Engineer: The target is the GINS subunit domain-containing protein from Candidatus Marsarchaeota.

Target sequence: MTEKIKRFLLQILDDEKRVFEILEGGFRAVTPEAIEMWVKERVSLLPPSLKKLYFENEELAPLTKRVLMRYQGLIEYYLANPENTLRRLCEANPENAKLVLKEPYKGYILNELKSAYEYIKRFLGSES

Starting binder: SIEEEFRRFVRNYLRYIDRVIEKVEKGEITEDEIAEFLFMVAVAQATLIKMLEEIAELRRRRRQ

Here is the predicted structure of the unmutated complex.
Amino acid sequence: MTEKIKRFLLQILDDEKRVFEILEGGFRAVTPEAIEMWVKERVSLLPPSLKKLYFENEELAPLTKRVLMRYQGLIEYYLANPENTLRRLCEANPENAKLVLKEPYKGYILNELKSAYEYIKRFLGSES
Amino acid sequence: SIEEEFRRFVRNYLRYIDRVIEKVEKGEITEDEIAEFLFMVAVAQATLIKMLEEIAELRRRRRQ
């Protein structure tokens, strides 16, 4: 793994971590209106920082394609075997796996993953 | 409660992120693990959005 790839991945991970640390630290005092605004702003299929890893850097293009194909495979496994896929991925966090397999979360997760799948299909089909 | 579930979910998700950060820093992360991270981001986003919608509804009802 090159140092450039490492720095890119760490930037994305740090951005993601910071969003959720803010949520954890201040959530108790947040009004319903502020919560609804936050939800509305997060309608993206993928966080913008994650898109930069794979779409804006020519040097990363071969890695980007391989990772996106693996991600499509994970989505296909989830659609066929949701419980088995999440159990494997959440091995260290069985409580999270149990939670995300229940409605209403299961349905929302399904919709999000279907949207991601179609987005990646268009990207790979464009031969970029 | 749903708020306790929300905080627990976020805390567990942050632990997962820390593990991924550690693997990247050591140069040990695989392409499969990067794809797994993208998958888990989508799962976490959808779950948290739905939890937050429920919490907002409950807080609105308490205010009357």

Analyst: All structures and binding changes here are computed predictions, not measurements.

Engineer: What happens with lysine in place of the binder's Leu38 and methionine in place of both Ala56 and Arg60?

Analyst: Computed binding goes down sharply, and the mutant has no reliable placement on the target. Leu38 originally rests against the target's Leu50 and Tyr71, where burying a charge is probably costly. The substitutions also remove Arg60's salt bridge to target Glu36 and enlarge Ala56, so the blame may be shared.

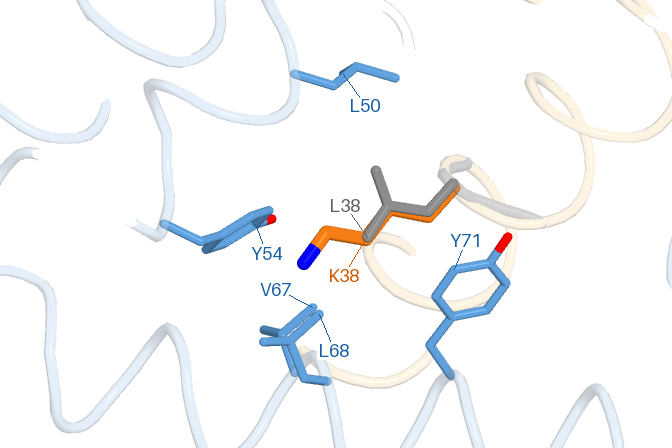
Lysine in place of Leu38, overlaid on the earlier pose near target Leu50 and Tyr71, with the old side chain gray, the new orange and target residues blue. Throughout, dashed lines are the polar contacts of just the one model drawn; the discussion ignores those that don't recur across predictions.

Engineer: And glycine in place of Phe39, with tyrosine in place of Arg63?

Analyst: Computed binding falls far below the start. Phe39 fills a hydrophobic patch including the target's Tyr71, Leu74, Ile75 and Tyr78, while Arg63 pairs with target Glu33. Neither replacement keeps a stable contact, and the binder shifts.

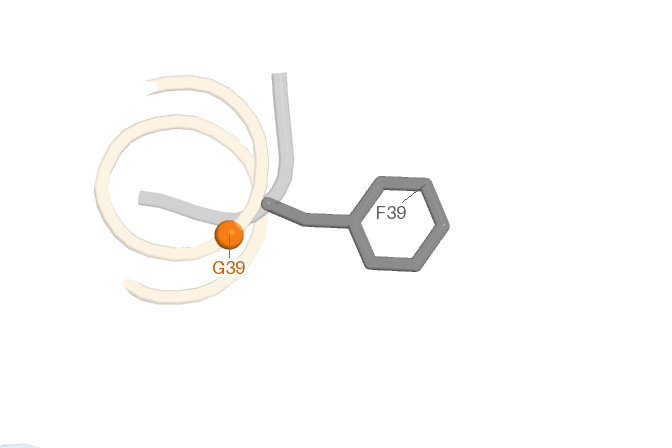
Glycine in place of Phe39, with the old binder overlaid on the new pose.

Engineer: What about leucine in place of Ala35 and arginine in place of Ile49?

Analyst: Computed binding goes down. Leu35 keeps alanine's neighbors and Arg49 gains a salt bridge to target Glu112, but binder Glu31 stops packing against the target's Leu63 and Arg70. The contacts offer no clear cause.

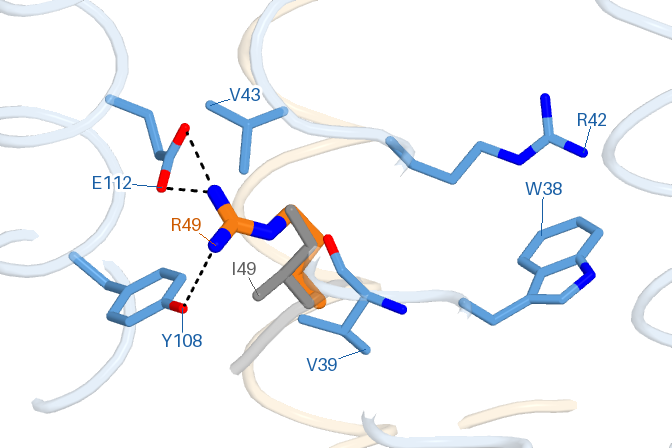
Arginine in place of Ile49, near target Val39, Val43, Tyr108 and Glu112.

Engineer: How about isoleucine in place of Thr47 and aspartate in place of Ile49?

Analyst: Computed binding goes up, making this mutant the best design so far. Ile47 keeps threonine's contacts with the target's Val100 and Tyr105 and adds its Leu99 and Ile109, plausibly a better match for that nonpolar surface. Asp49 trades target Tyr108 for Val39, and binder Leu48 gains target Leu23 and Trp38. Both substitutions carry forward, though neither can be credited alone.

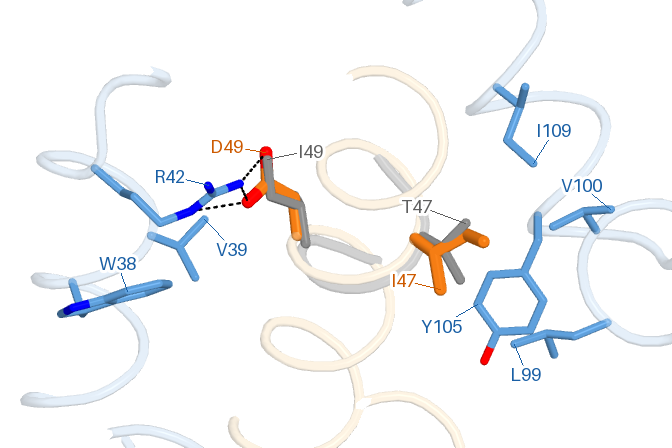
Isoleucine in place of Thr47 and aspartate in place of Ile49, near target Val39, Arg42, Tyr105 and Ile109.

Engineer: On that design, what of leucine in place of both Ile17 and Glu53, and tyrosine in place of Arg59?

Analyst: Together they raise computed binding. Leu17 keeps the same neighbors. Glu53 only grazes the target, whereas Leu53 settles against its Glu36 and Val39, perhaps helped by shedding a negative charge near an acid. Tyr59 gives up arginine's hydrogen bonds to the target backbone but still lies against its Phe27, Pro32 and Ile35. All three join the best design so far.

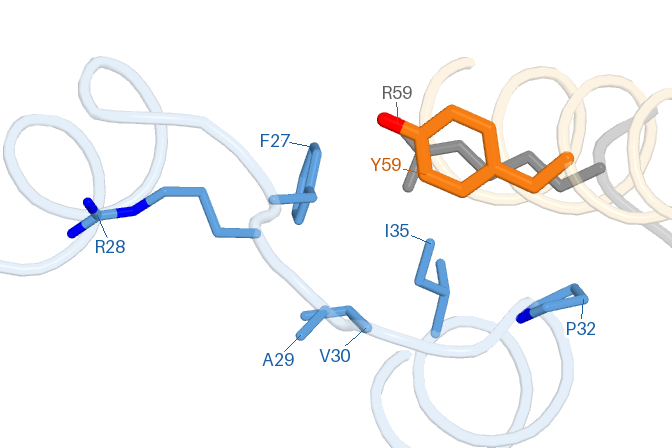
Tyrosine in place of Arg59, near target Phe27, Pro32 and Ile35.

Engineer: What does alanine in place of Val10 do, with threonine in place of Ile47?

Analyst: Computed binding drops steeply. Alanine loses valine's hold on the target's Phe20 and Glu24, and Thr47 exchanges target Ile109 for Val100. Both remove nonpolar surface, though this mutant alone cannot separate their effects.

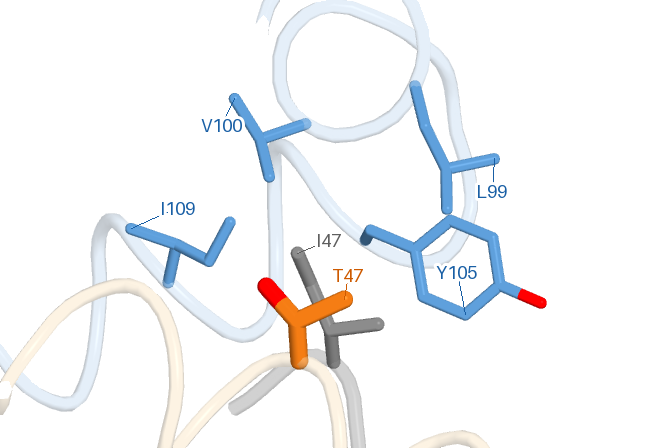
Threonine in place of Ile47, near target Val100, Tyr105 and Ile109.

Engineer: And leucine in place of Asp18, glycine in place of Gln45 and asparagine in place of Arg63?

Analyst: There is a large fall in computed binding. Asp18's salt bridge to target Lys17 disappears, as does Arg63's to target Glu33. Gln45 has little contact to lose, but glycine may destabilize its helix.

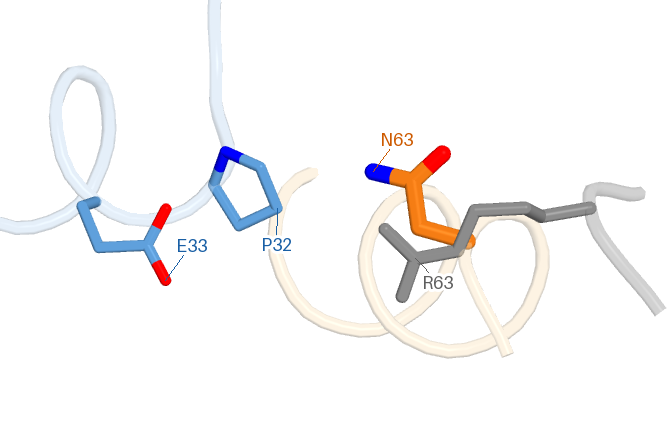
Asparagine in place of Arg63, near target Pro32 and Glu33.

Engineer: What about isoleucine in place of Met40 and arginine in place of Gln45?

Analyst: Computed binding goes down a long way. Ile40 keeps target Leu89 but no longer reaches its neighbor Cys90. Arg45 forms a salt bridge with target Glu16, yet sits close to the like charge of target Arg42. The new pair apparently cannot offset the other changes.

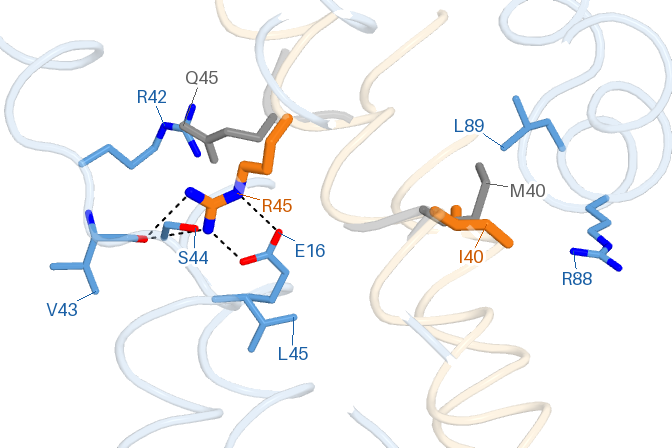
Arginine in place of Gln45 and isoleucine in place of Met40, near target Glu16, Arg42 and Leu89.

Engineer: Suppose we have leucine in place of Phe6, valine in place of Leu38 and threonine in place of Ile47?

Analyst: Computed binding holds about level, and the substitutions are not kept. Leu6 loses the target's Leu23 and Phe27, while Val38 preserves contact with its Leu46, Leu50 and Tyr71. Thr47 again swaps target Ile109 for Val100. Its being tolerated here suggests that losing Val10 matters more in the earlier pairing.

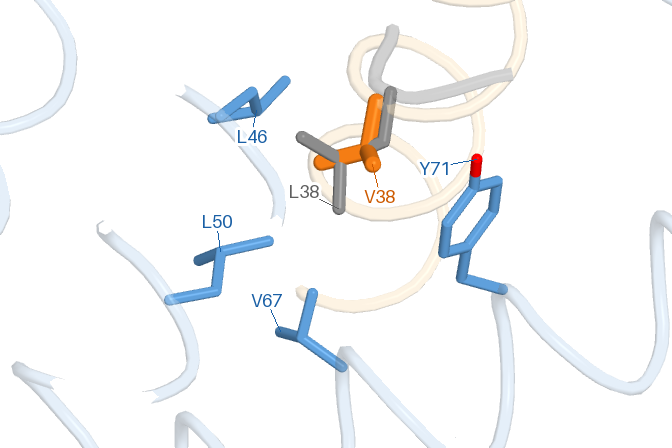
Valine in place of Leu38, near target Leu46, Leu50 and Tyr71.

Engineer: How about glutamate in place of Arg19, aspartate in place of Ala35 and tyrosine in place of Asp49?

Analyst: This mutant sends computed binding sharply down. In the best design so far, Asp49 forms a salt bridge with target Arg42, which tyrosine forfeits despite touching more surface. Asp35 pairs with target Arg70 but leaves Tyr71 next to it, and binder Glu31 loses packing nearby. Arg19 has little contact to give up.

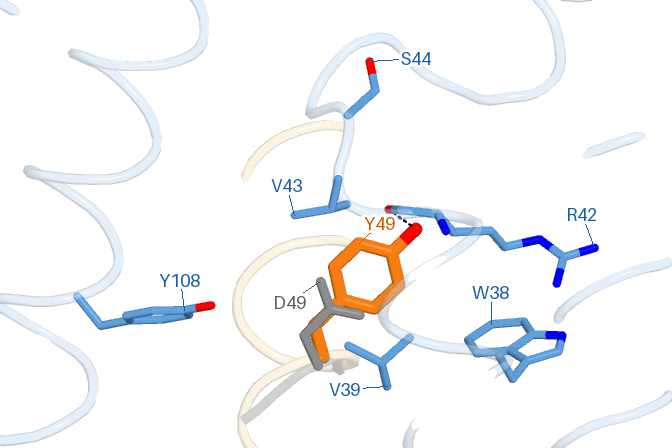
Tyrosine in place of Asp49, near target Trp38, Val39, Arg42 and Val43.

Engineer: And histidine in place of Tyr13, with phenylalanine in place of Ile55?

Analyst: Computed binding declines. His13 retains the hydrogen bond to target Glu16 and contact with target Phe20, but no longer packs against the glutamate. Phe55 loses isoleucine's contact with target Phe27. Poorer packing at either site could be responsible.

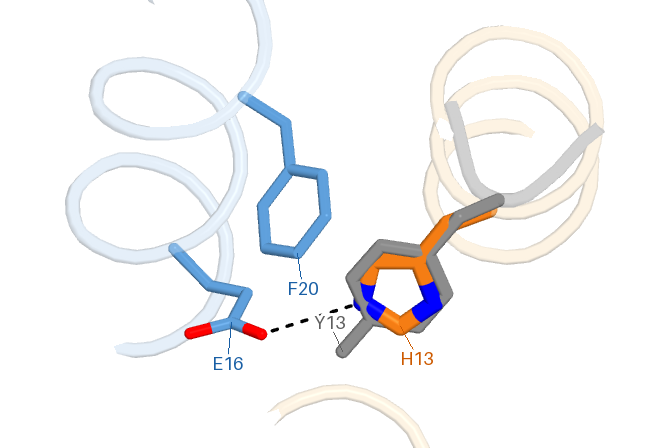
Histidine in place of Tyr13, near target Glu16 and Phe20.

Engineer: What comes of alanine in place of Arg19, arginine in place of Gln45 and serine in place of Asp49?

Analyst: Computed binding goes down heavily. Ser49 loses the salt bridge to target Arg42 and only brushes target Val39, while Ala19 gives up a marginal contact. Arg45 again pairs with target Glu16, this time without the close like charge, so repulsion alone cannot explain both Arg45 mutants.

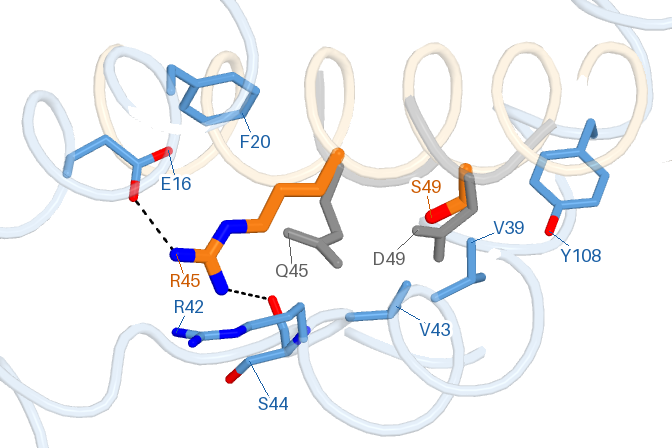
Arginine in place of Gln45 and serine in place of Asp49, near target Glu16, Val39 and Arg42.

Engineer: What about phenylalanine in place of Leu52, leucine in place of Ile55 and serine in place of Tyr59?

Analyst: They lower computed binding. Leu52 nestles among the target's Phe27, Ile35, Trp38 and Val39, whereas phenylalanine, possibly too bulky, finds no lasting contact. Leu55 still meets target Phe27, but of tyrosine's partners Ser59 keeps only target Pro32.

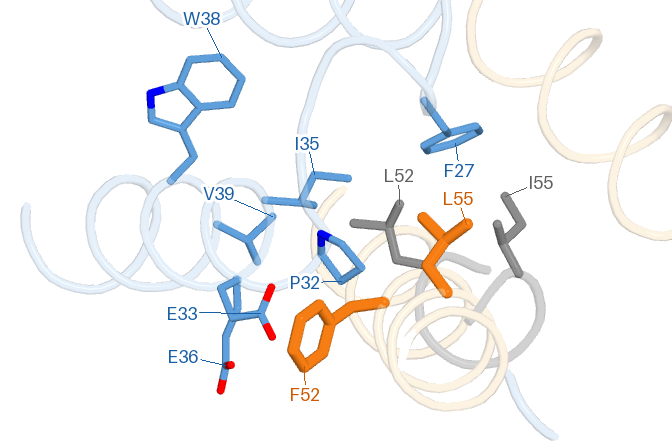
Phenylalanine in place of Leu52 and leucine in place of Ile55, near target Phe27, Ile35, Trp38 and Val39.

Engineer: And arginine in place of Phe9, with alanine in place of Glu54?

Analyst: Computed binding ends up much lower. Phe9 spans the target's Phe20 and Leu99, and arginine holds only the leucine. Glu54 has just glancing contacts to lose, so trading the ring for a charge seems the likelier cause, though it is not isolated.

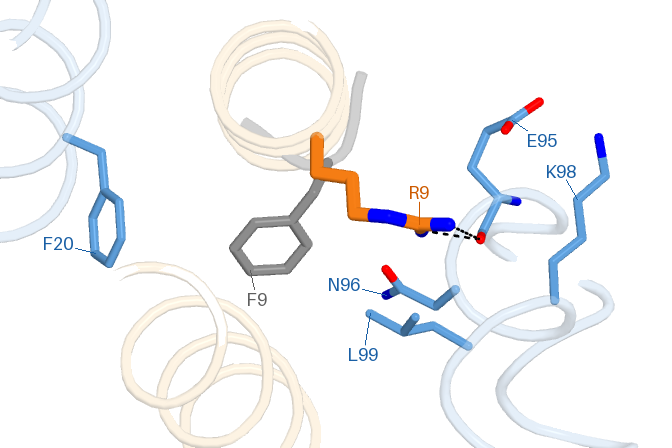
Arginine in place of Phe9, near target Phe20 and Leu99.

Engineer: How do aspartate in place of Glu25, isoleucine in place of Gln45 and valine in place of Leu48 fare?

Analyst: Computed binding goes down. Asp25 keeps its contacts with the target's Lys6 and Leu10, and position 45 stays peripheral. The shorter Val48 retains target Phe20 but loses target Leu23 and Trp38, which may account for the decline.

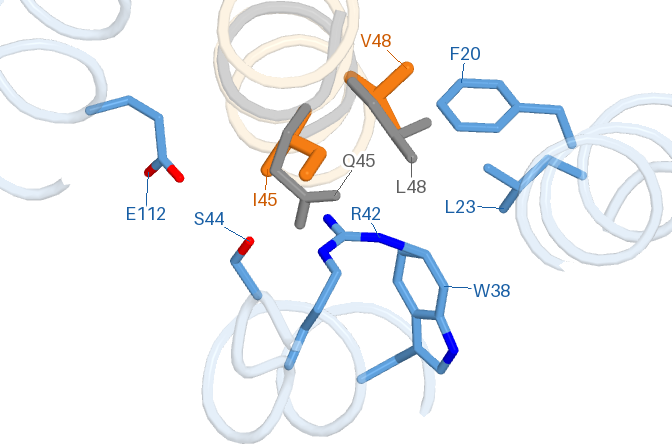
Valine in place of Leu48 and isoleucine in place of Gln45, near target Phe20, Leu23, Trp38 and Arg42.

Engineer: What of glutamate in place of both Asn12 and Leu53, and glycine in place of Ala56?

Analyst: That combination brings computed binding down. Glu12 sits more firmly against the target's Asn93 and Asn96. Glu53 gains a hydrogen bond to target Tyr108 but leaves target Glu36 and Val39, and Gly56 loses alanine's contacts around target Ile35. Lost packing and a more flexible helix may outweigh the gains.

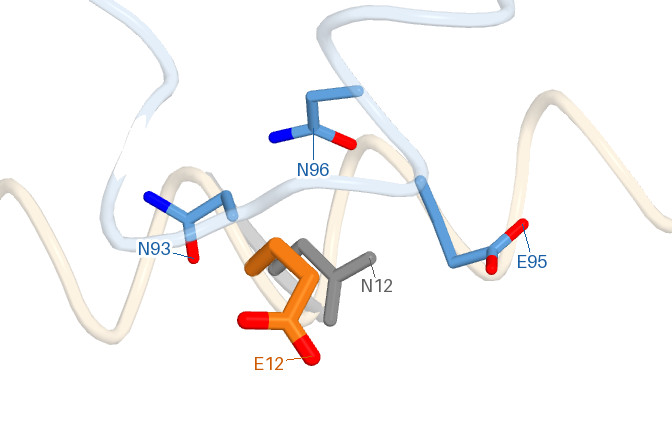
Glutamate in place of Asn12, near target Asn93, Glu95 and Asn96.

Engineer: Which design is best overall?

Analyst: The one carrying Leu17, Ile47, Asp49, Leu53 and Tyr59, whose computed binding is far above the start's, with a confidently predicted interface.

Its sequence: SIEEEFRRFVRNYLRYLDRVIEKVEKGEITEDEIAEFLFMVAVAQAILDKMLLEIAELYRRRRQ

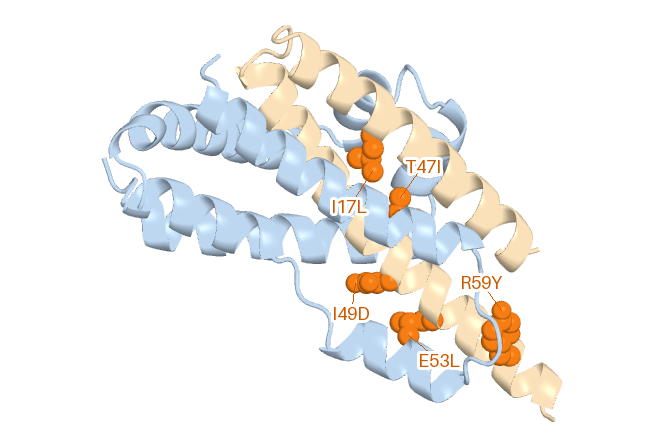
The whole final complex, with the target pale blue, the binder pale orange and side chains that differ from the start as orange spheres.

Engineer: So what does this target want from a binder?

Analyst: The predictions favor two helices with a long, closely fitted hydrophobic face, although the grouped substitutions make each position's role an inference. On the binder's first helix, aromatic Phe9 and Tyr13 join Val10 around target Phe20. On the second, they favor leucine or valine at 38, a large ring at 39, methionine at 40 and leucines at 48 and 52. Leu53, Ile55, Ala56 and Tyr59 extend that face, and Ile47 fits, though threonine can be tolerated.

Charges are favored where they meet a partner: binder Asp18, Asp49 and Arg63 with target Lys17, Arg42 and Glu33, respectively. The predictions argue against positive charge at binder positions 9, 38, 45 and 49, glycine within the second helix, shorter side chains at 10 and 48, and extra bulk at 52. A new salt bridge does not by itself ensure better predicted binding.